# Recognition of a Legionellales Notch-like protein by a nanobody

The target was the neurogenic locus notch like protein from Legionellales: MIKKILLAVTTYLFAFSAFAASSSCPKAMPTDTLLFCNSFKVAARCYCTSSGLPAGLCQNVDEIYLRMIIIYKTLENACHSQKYTGEQDCLDNWRCYLYGGIDSQNRICSSNYTSCPKE

The starting nanobody, numbered sequentially along its chain like the target, was: EVQLVESGGGVVQPGGSLRLSCAASGSISRFNNMAWYRQAPGKQRELVALIIFRGITYSADSVKGRFTISRVNAKDTVYLQMNSLRPEDTALYYCYMVDQSRRGSTEYWGQGTLVTVSS

Predicted complex (target, then binder):
């Protein structure tokens, strides 16, 4: 069970990197724009399904985050393993989505100092 | 620097209950990942339960329905309620928290509290 889950997520991240590098999924809008939260949800779900996971496992962005943390423990480890954007963009997007605040470029996340609205 | 102190471990009979506490020396409202891990003698450390993002929780299959993770931000404390304890639950239980920042995640581990379920 654990071996199969780890293999699936490893394949997910490698397949995600291979397929997402061809720009098959939309990119999130910048973190300080009004459309960031919705566009990031769309992008995250697209990368999830493009990695080969069933669509049912990719419907909720919070569940996508949970799976990343179960496997990688930290967002940095997950973003280091994913190549759908630059590693820093991955970190900025998830941190703005999760907490809001100020990203690595000193931009104020569009959700201000709170998480993006739940789906 | 946040310090984590576990308490509530002890010796219980099979079928008994314990509540583990993890007191943080600082505010936990900013942590995005809070978890309990356990390590039995001769085994690798394993995830038991995780609470993330808006209070969404996960429990490992081996403890699902028996163990519940929760947090009380006003007390800066994370709990693990353990019910219907079994001898295989005997382990050193560790509190784990991740604090996100613009530079990266900081991982914090407690020292562990021993739970022994004697048959």
């Amino acid at each position: 069970m654990i071996k199969k889950i780890l293999l699936a997520v490893t394949t997910y991240l490698f397949a995600f990197s291979a397929f997402a590098a061809s720009s098959s999924c939309p990119k999130a809008m910048p973190t300080d724009t009004l459309l960031f939260c919705n566009s990031f949800k769309v992008a995250a779900r697209c990368y999830c399904t493009s990695s080969g996971l069933p669509a049912g496992l990719c419907q909720n962005v919070d569940e996508i985050y949970l799976r990343m943390i179960i496997i990688y423990k930290t967002l940095e480890n997950a973003c280091h393993s994913q190549k759908y954007t630059g590693e820093q963009d991955c970190l900025d997007n998830w941190r703005c989505y999760l907490y809001g605040g100020i990203d690595s470029q000193n931009r104020i996340c569009s959700s201000n100092y709170t998480s993006c609205p739940k789906e | 620097e946040v310090q984590l102190v576990e308490s509530g471990g002890g010796v219980v009979q099979p079928g008994g209950s314990l509540r583990l506490s993890c007191a943080a020396s600082g505010s936990i409202s900013r942590f995005n990942n809070m978890a309990w891990y356990r390590q039995a003698p001769g085994k690798q450390r394993e995830l038991v339960a995780l609470i993330i993002f808006r209070g969404i929780t996960y429990s490992a299959d081996s403890v699902k329905g028996r163990f519940t993770i929760s947090r009380v931000n006003a007390k800066d404390t994370v709990y693990l309620q353990m019910n219907s304890l079994r001898p295989e639950d005997t382990a050193l239980y560790y509190c784990y928290m991740v604090d996100q920042s613009r530079r990266g995640s900081t991982e914090y581990w407690g020292q562990g509290t021993l739970v022994t379920v004697s048959s």

All structures and binding effects described here were inferred by computation rather than measured.

## 1. Ser105His

What Ser105His, in the binder's CDR3, did to predicted binding was weaken it. Serine had rested against target Thr74 and hydrogen-bonded to target Glu76 through its backbone and side chain. Histidine kept a side-chain bond and packed against both residues, but the backbone bond disappeared, as did the bond from binder Asn33 to the backbone of target Lys73. The larger ring may have displaced the loop. The starting design remained the reference.

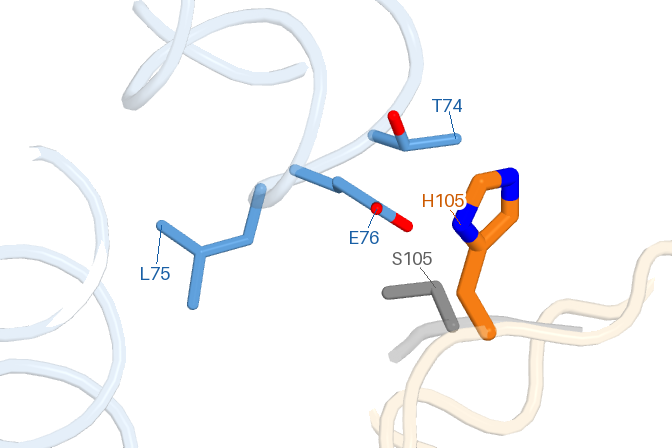
Ser105His is shown with the old side chain in gray, the new one in orange, and target Thr74, Leu75 and Glu76 in blue. Each close-up shows one of several predicted models, with close polar atoms joined by dashes; the text follows the consensus of the predictions, so the two can differ.

## 2. Arg30Tyr and Ser105Arg

Predicted binding, given Arg30Tyr in CDR1 and Ser105Arg in CDR3, dropped sharply. Binder Arg30 had made no lasting contact, whereas Ser105 had engaged target Thr74 and Glu76. The candidate could not be placed reliably on the target, so its contacts were unknown, and this comparison alone could not separate the mutations.

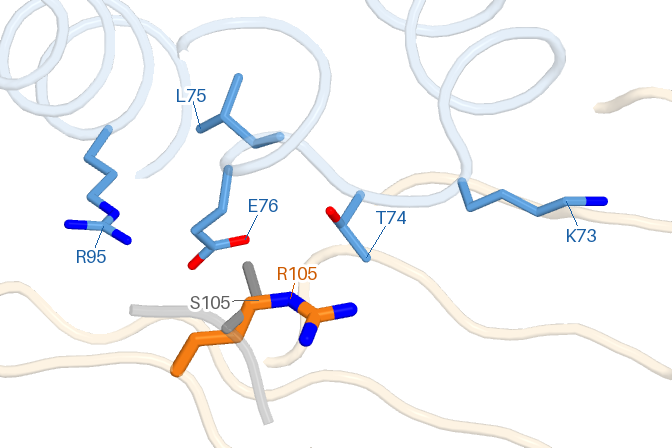
Ser105Arg is shown beside target Lys73, Thr74, Glu76 and Arg95.

## 3. Ser105Arg

The Ser105Arg variant's modelled engagement with the target faded severely. Again no dependable pose emerged, so this mutation was sufficient for a large loss without Arg30Tyr. Although arginine might seem a natural partner for target Glu76, the serine's backbone hydrogen bond implied a close approach that probably left little room for a long side chain.

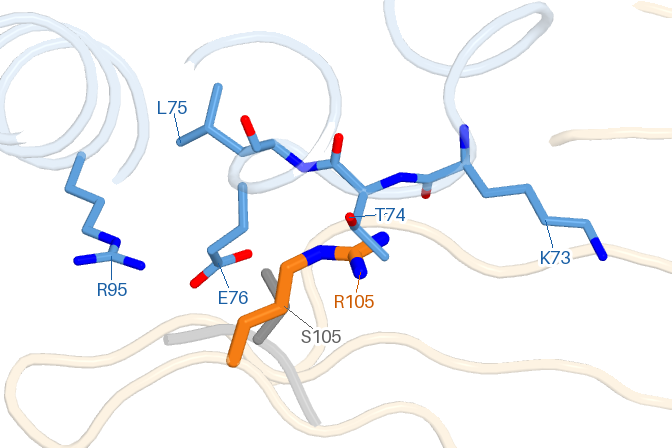
Ser105Arg is laid onto the earlier design's pose, near target Thr74, Glu76 and Arg95.

## 4. Leu50Trp

What Leu50Trp, in CDR2, did to computed binding was leave it about as it was. Leucine had packed against a hydrophobic helical patch formed by target Leu66, Ile69 and Ile70. Tryptophan covered the same patch and reached target Lys73.

Binder Tyr37 exchanged packing on that lysine for a hydrogen bond, while binder Asn33 lost its bond to the lysine's backbone. Binder Arg54 gained bonds to target Ser115 and Lys118. The rearrangement brought no net advantage, and the mutation was not kept.

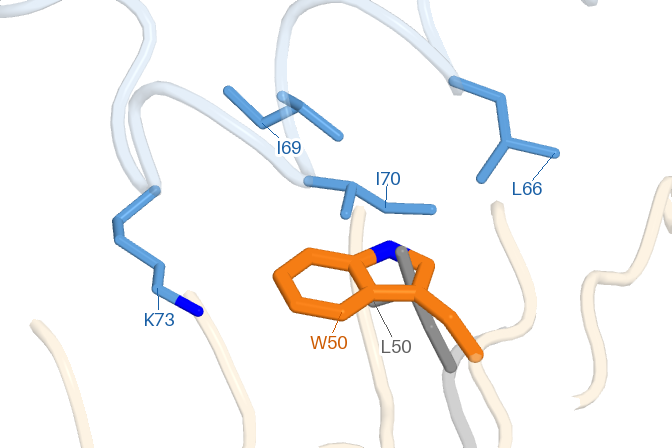
Leu50Trp is shown facing target Leu66, Ile69, Ile70 and Lys73.

## 5. Arg54Leu and Gly104Asp

With Arg54Leu in CDR2 and Gly104Asp in CDR3, predicted binding fell steeply. Arginine had hydrogen-bonded to the backbone of target Cys116 and lain against target Lys118, while glycine had only grazed target Glu76 and Arg95. The new complex was too uncertain to interpret. Leucine's side chain cannot donate a hydrogen bond, and aspartate restricts a loop more than glycine does, so either mutation could have been responsible.

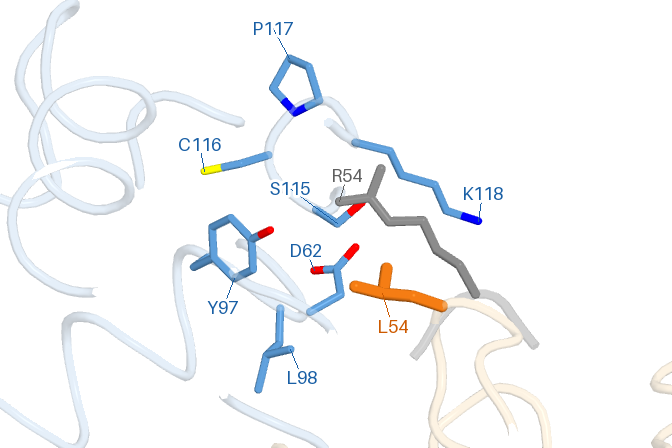
Arg54Leu is shown among target Asp62, Tyr97, Leu98, Cys116 and Lys118.

## 6. Asn33Trp

The Asn33Trp variant's engagement was predicted to weaken. This CDR1 asparagine had hydrogen-bonded to target Tyr65 and the backbone of target Lys73, and had touched target Ile69. Tryptophan yielded no trustworthy pose. A bulky ring was plausibly a poor substitute for a compact amide among these neighbours.

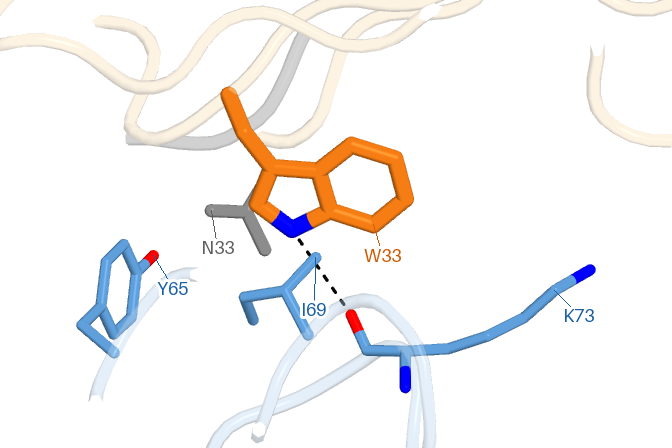
Asn33Trp is shown with target Tyr65, Ile69 and Lys73.

## 7. Arg102Asp

The computed effect of Arg102Asp, in CDR3, was to leave binding roughly unchanged. Arginine had bonded through its backbone to target Arg95 and through its side chain to target Asn106. Aspartate merely brushed target Arg95 and Ser104, while binder Arg54 gained packing on target Leu98. The contacts did not clearly explain why the lost bonds cost so little. The reference was retained.

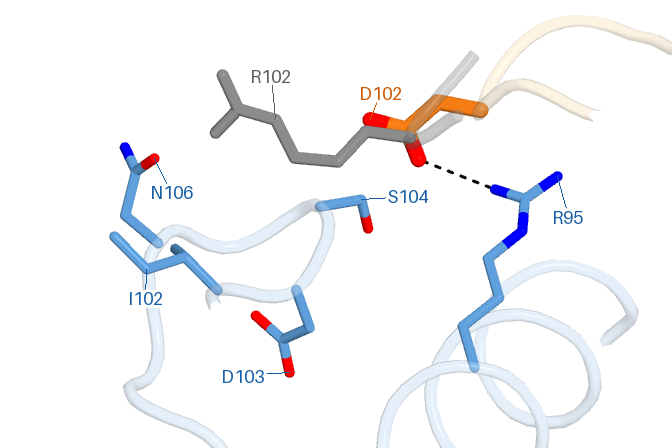
Arg102Asp is shown near target Arg95, Ile102, Ser104 and Asn106.

## 8. Glu107Arg

Modelled binding, given Glu107Arg in CDR3, dropped heavily. Glutamate had simply packed against target Thr74, yet its replacement left the binder without a well-defined position. Target Lys73 lay nearby, so charge repulsion was a possible cause, as was the added length.

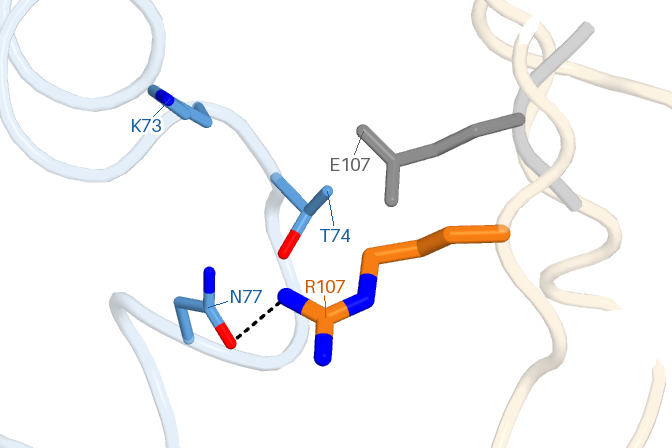
Glu107Arg is shown beside target Lys73, Thr74 and Asn77.

## 9. Ile52Leu

The Ile52Leu variant's predicted engagement intensified. In CDR2, isoleucine had packed against target Tyr65 and Leu66, and leucine extended that contact to Ile69. Moving the side-chain branch farther from the backbone apparently improved the fit to the helix.

Binder Arg54 also gained packing on target Leu98 and a backbone hydrogen bond to target Lys118, and binder Ile56 met target Glu63. Binder Asn33 lost its bond to target Tyr65, and binder Ser105 its packing on target Thr74. This candidate became the reference.

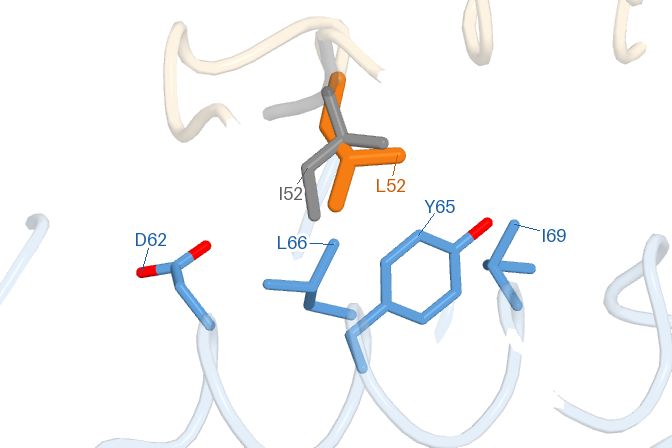
Ile52Leu is shown against target Tyr65, Leu66 and Ile69.

## 10. Leu52Thr and Arg54Leu

What the CDR2 pair Leu52Thr and Arg54Leu did to predicted binding was weaken it greatly. In the reference, binder Leu52 covered target Tyr65, Leu66 and Ile69. Binder Arg54 formed a salt bridge with target Asp62 and bonded to the backbones of target Tyr97 and Cys116. No reliable complex was obtained for the candidate. It had given up both hydrophobic surface and a charged hydrogen-bond donor, and their costs could not be told apart.

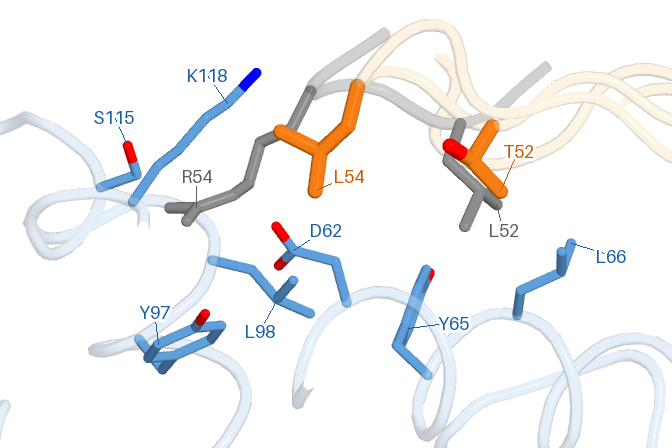
Leu52Thr and Arg54Leu are shown with target Asp62, Tyr65, Leu66, Leu98 and Lys118.

## 11. Leu50Val

Computed binding, given Leu50Val in CDR2, fell markedly. Leucine had contacted target Leu66 and Ile69, whereas the valine candidate had no convincing placement. The shorter side chain may have been unable to reach the helix, despite being hydrophobic too.

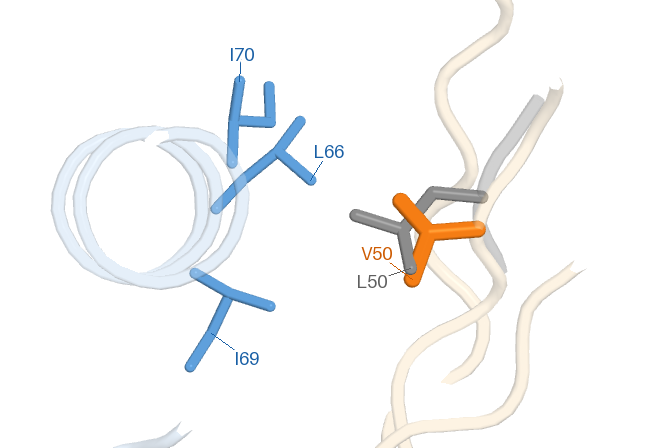
Leu50Val is shown opposite target Leu66, Ile69 and Ile70.

## 12. Leu50Met

The Leu50Met variant's engagement faded in the predictions. Methionine kept leucine's contact with target Ile69 but not with Leu66, and neighbouring binder Leu52 lost its own contact with Ile69. The flexible, unbranched chain seemed to support this hydrophobic cluster less well.

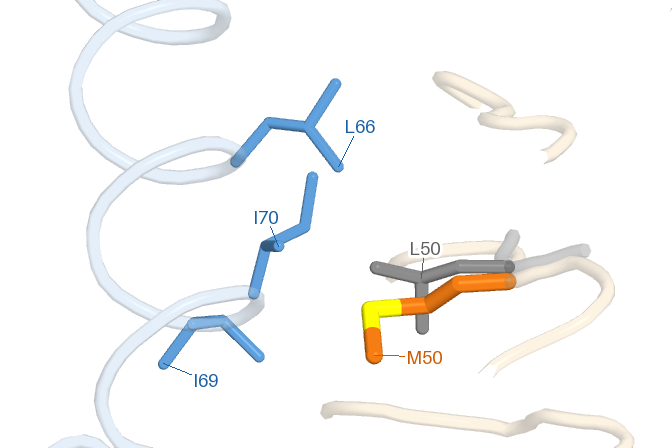
Leu50Met is shown alongside target Leu66, Ile69 and Ile70.

## 13. Leu52His

The predicted effect of Leu52His, in CDR2, was to weaken binding severely. Leucine had fitted against target Tyr65, Leu66 and Ile69, but with histidine the binder's orientation was unresolved. A rigid, polar ring probably matched this largely nonpolar surface poorly.

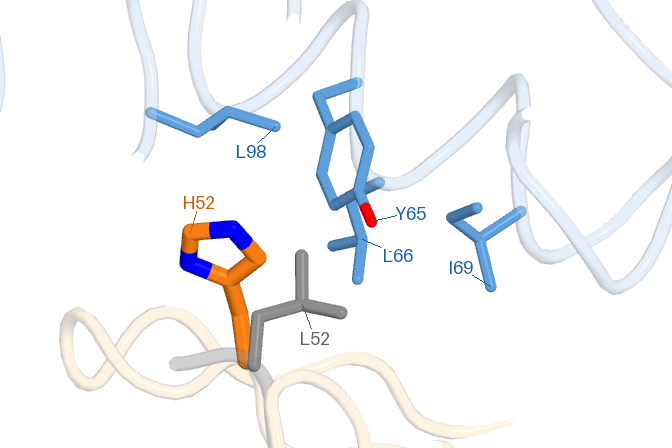
Leu52His is shown among target Tyr65, Leu66, Ile69 and Leu98.

## 14. Phe31Ile and Ile56Thr

Predicted binding, given Phe31Ile in CDR1 and Ile56Thr in CDR2, rose. Binder Phe31 had lacked a stable contact, whereas Ile31 packed on target Tyr99, which binder Asn32 no longer engaged. Binder Thr56 preserved the contact with target Leu66 and gave up that with Glu63.

Binder Asn33 recovered its hydrogen bond to target Tyr65 while leaving Ile69. Binder Arg54 added a bond to the backbone of target Leu98, and binder Ser105 returned to target Thr74. Neither mutation could be credited alone, and both passed into the new reference.

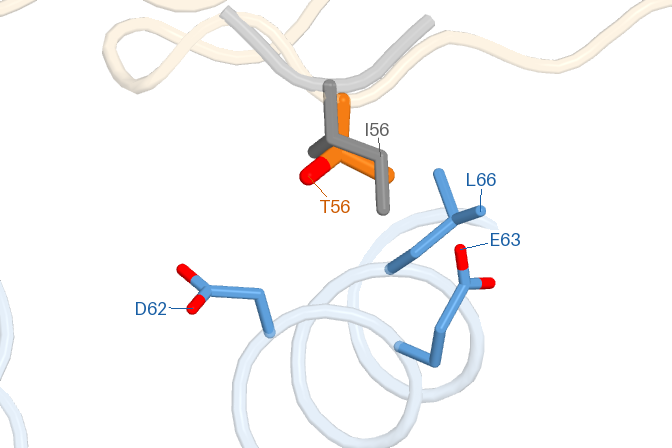
Ile56Thr is shown near target Asp62, Glu63 and Leu66.

## 15. Ser105Pro

The Ser105Pro variant's computed engagement diminished. Proline packed against target Thr74 and Glu76 but, having neither a backbone NH nor a hydroxyl, lost serine's hydrogen bonds to Glu76. Together with the histidine and arginine results, this suggested that the CDR3 site preferred a small residue able to bond through its backbone.

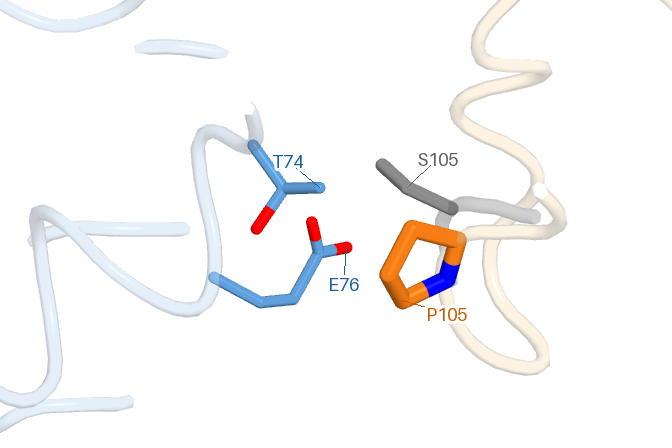
Ser105Pro is shown with target Thr74 and Glu76.

## 16. Gln100Glu

What Gln100Glu, in CDR3, did to modelled binding was strengthen it. Glutamate retained glutamine's packing on target Tyr99 and added a hydrogen bond to the backbone of target Leu75, although binder Ser105 lost its side-chain bond to target Glu76. A carboxylate is a strong acceptor for a backbone NH, and the positive charge of nearby target Arg95 may also have helped. The mutation was carried forward into the reference.

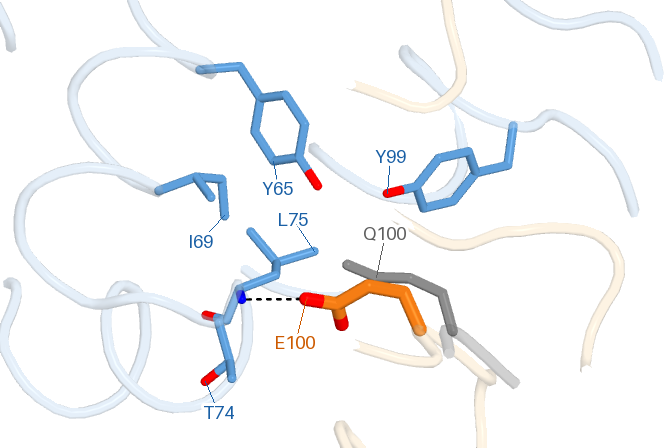
Gln100Glu is shown beside target Tyr65, Thr74, Leu75 and Tyr99.

## 17. Arg54Ser and Gly55Thr

With Arg54Ser and Gly55Thr in CDR2, expected binding dropped sharply. Arginine had paired with target Asp62, bonded to the backbones of target Tyr97, Leu98 and Cys116, and held target Lys118. Serine only skimmed that lysine, and threonine lost glycine's faint contact with it.

Binder Ile31, Leu52 and Thr56 also lost packing on target Tyr99, Ile69 and Leu66, respectively. New contacts from binder Arg30 and Asn32 to target Tyr99, and from binder Glu100 to target Leu75, did not compensate. Loss of the arginine network was the likeliest cause, though replacing glycine may also have strained the turn.

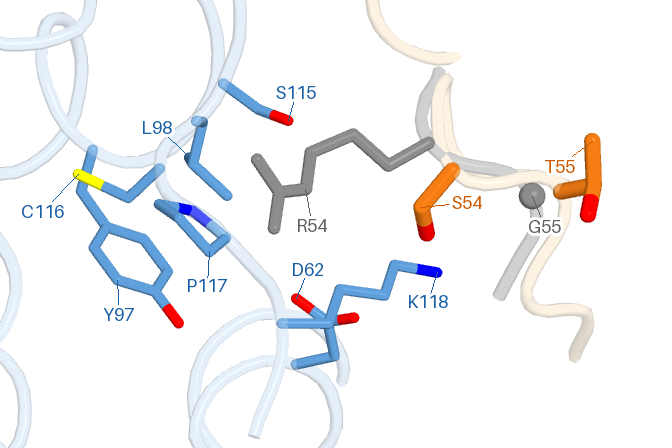
Arg54Ser and Gly55Thr are shown with target Asp62, Tyr97, Leu98, Cys116 and Lys118.

## 18. Leu50Ile and Gly104Asn

For the variant with Leu50Ile in CDR2 and Gly104Asn in CDR3, predicted engagement held about steady. Isoleucine made only glancing contact with target Leu66 and Ile69, where leucine had packed. Asparagine settled against target Glu76, which glycine had scarcely reached. Binder Glu100 gained packing on target Leu75, and binder Arg102 lost a bond to the backbone of target Ile102. Gains and losses may have cancelled, and neither mutation was adopted.

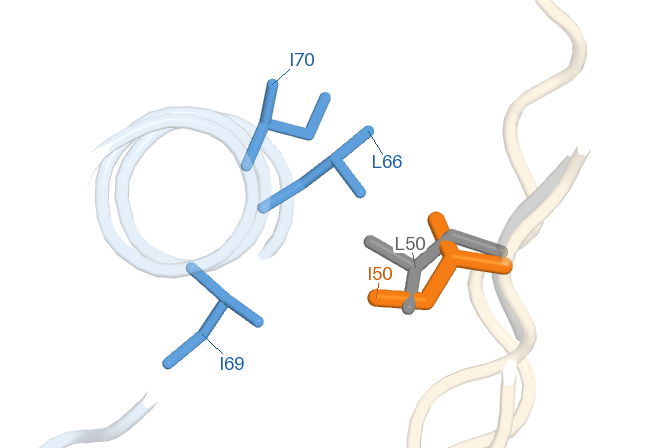
Leu50Ile is shown facing target Leu66, Ile69 and Ile70.

## 19. Glu100Arg

What Glu100Arg, in CDR3, did to predicted binding was weaken it drastically. Arginine still packed on target Tyr99, but it lost the bond to the backbone of target Leu75 and lay against target Arg95, where the like charges presumably repelled.

Binder Ile31 ceded target Tyr99 to binder Arg30 and Asn32. Hydrogen bonds from binder Asn33 to target Tyr65 and from binder Arg102 to target Ile102 also vanished, although binder Ser105 regained its bond to target Glu76. The reference kept its glutamate.

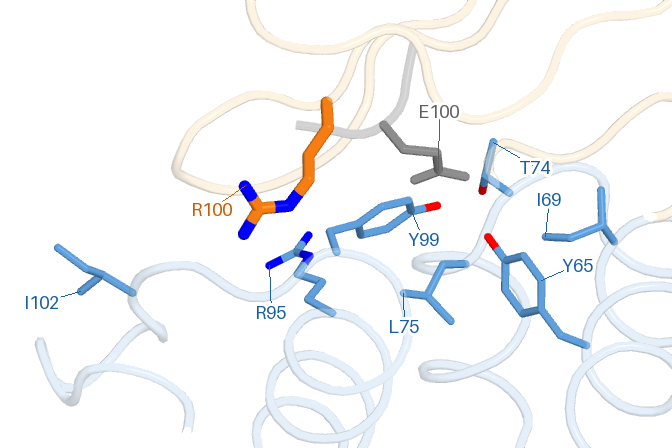
Glu100Arg is shown among target Leu75, Arg95, Tyr99 and Ile102.

## What the target asks of a binder

The best design overall was candidate 16, which carried Phe31Ile, Ile52Leu, Ile56Thr and Gln100Glu. It was predicted to bind far better than the starting nanobody, and its interface was modelled with confidence.

Its sequence was: EVQLVESGGGVVQPGGSLRLSCAASGSISRINNMAWYRQAPGKQRELVALILFRGTTYSADSVKGRFTISRVNAKDTVYLQMNSLRPEDTALYYCYMVDESRRGSTEYWGQGTLVTVSS

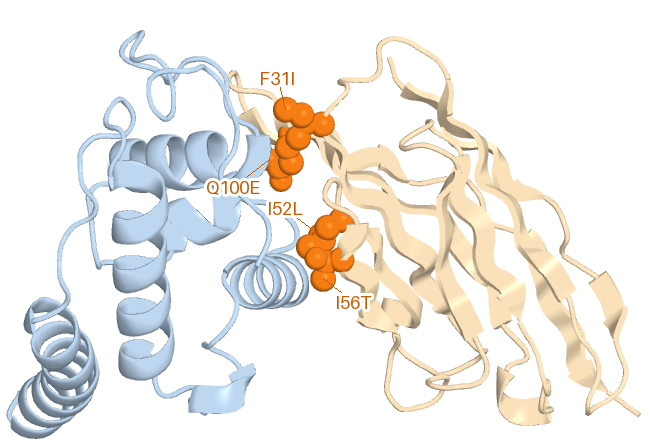
The whole final complex is shown with the target in pale blue, the binder in pale orange, and side chains that differ from the start as orange spheres.

The predictions favored well-fitted hydrophobic cover for the target helix bearing Tyr65, Leu66, Ile69 and Ile70, supplied by binder Leu47, Leu50, Leu52 and Tyr58. Leucine was the best residue tried at binder position 52. Nothing surpassed it at position 50, although tryptophan was tolerated in the starting design, as was isoleucine alongside Gly104Asn. Binder Ile31 and Thr56, contacting target Tyr99 and Leu66, were favored as a pair.

Around this core, the predictions favored polar groups suited to hydrogen bonds involving the backbone. Binder Arg54 linked target Asp62 with the target's main chain, and every candidate lacking it fared far worse, though each carried a second mutation. Position 100 was best served by glutamate, facing the backbone of target Leu75. Compact residues suited positions 33 and 105, with asparagine at target Tyr65 and serine at target Glu76. Binder position 102 was more permissive, accepting a charge reversal in the starting design.

The predictions disfavored arginine at binder positions 100, 105 and 107, histidine or proline at 105, tryptophan at 33, valine or methionine at 50, and histidine at 52. The gains traceable to single mutations came from adjusting branching or charge while keeping the side chain nearly the same size.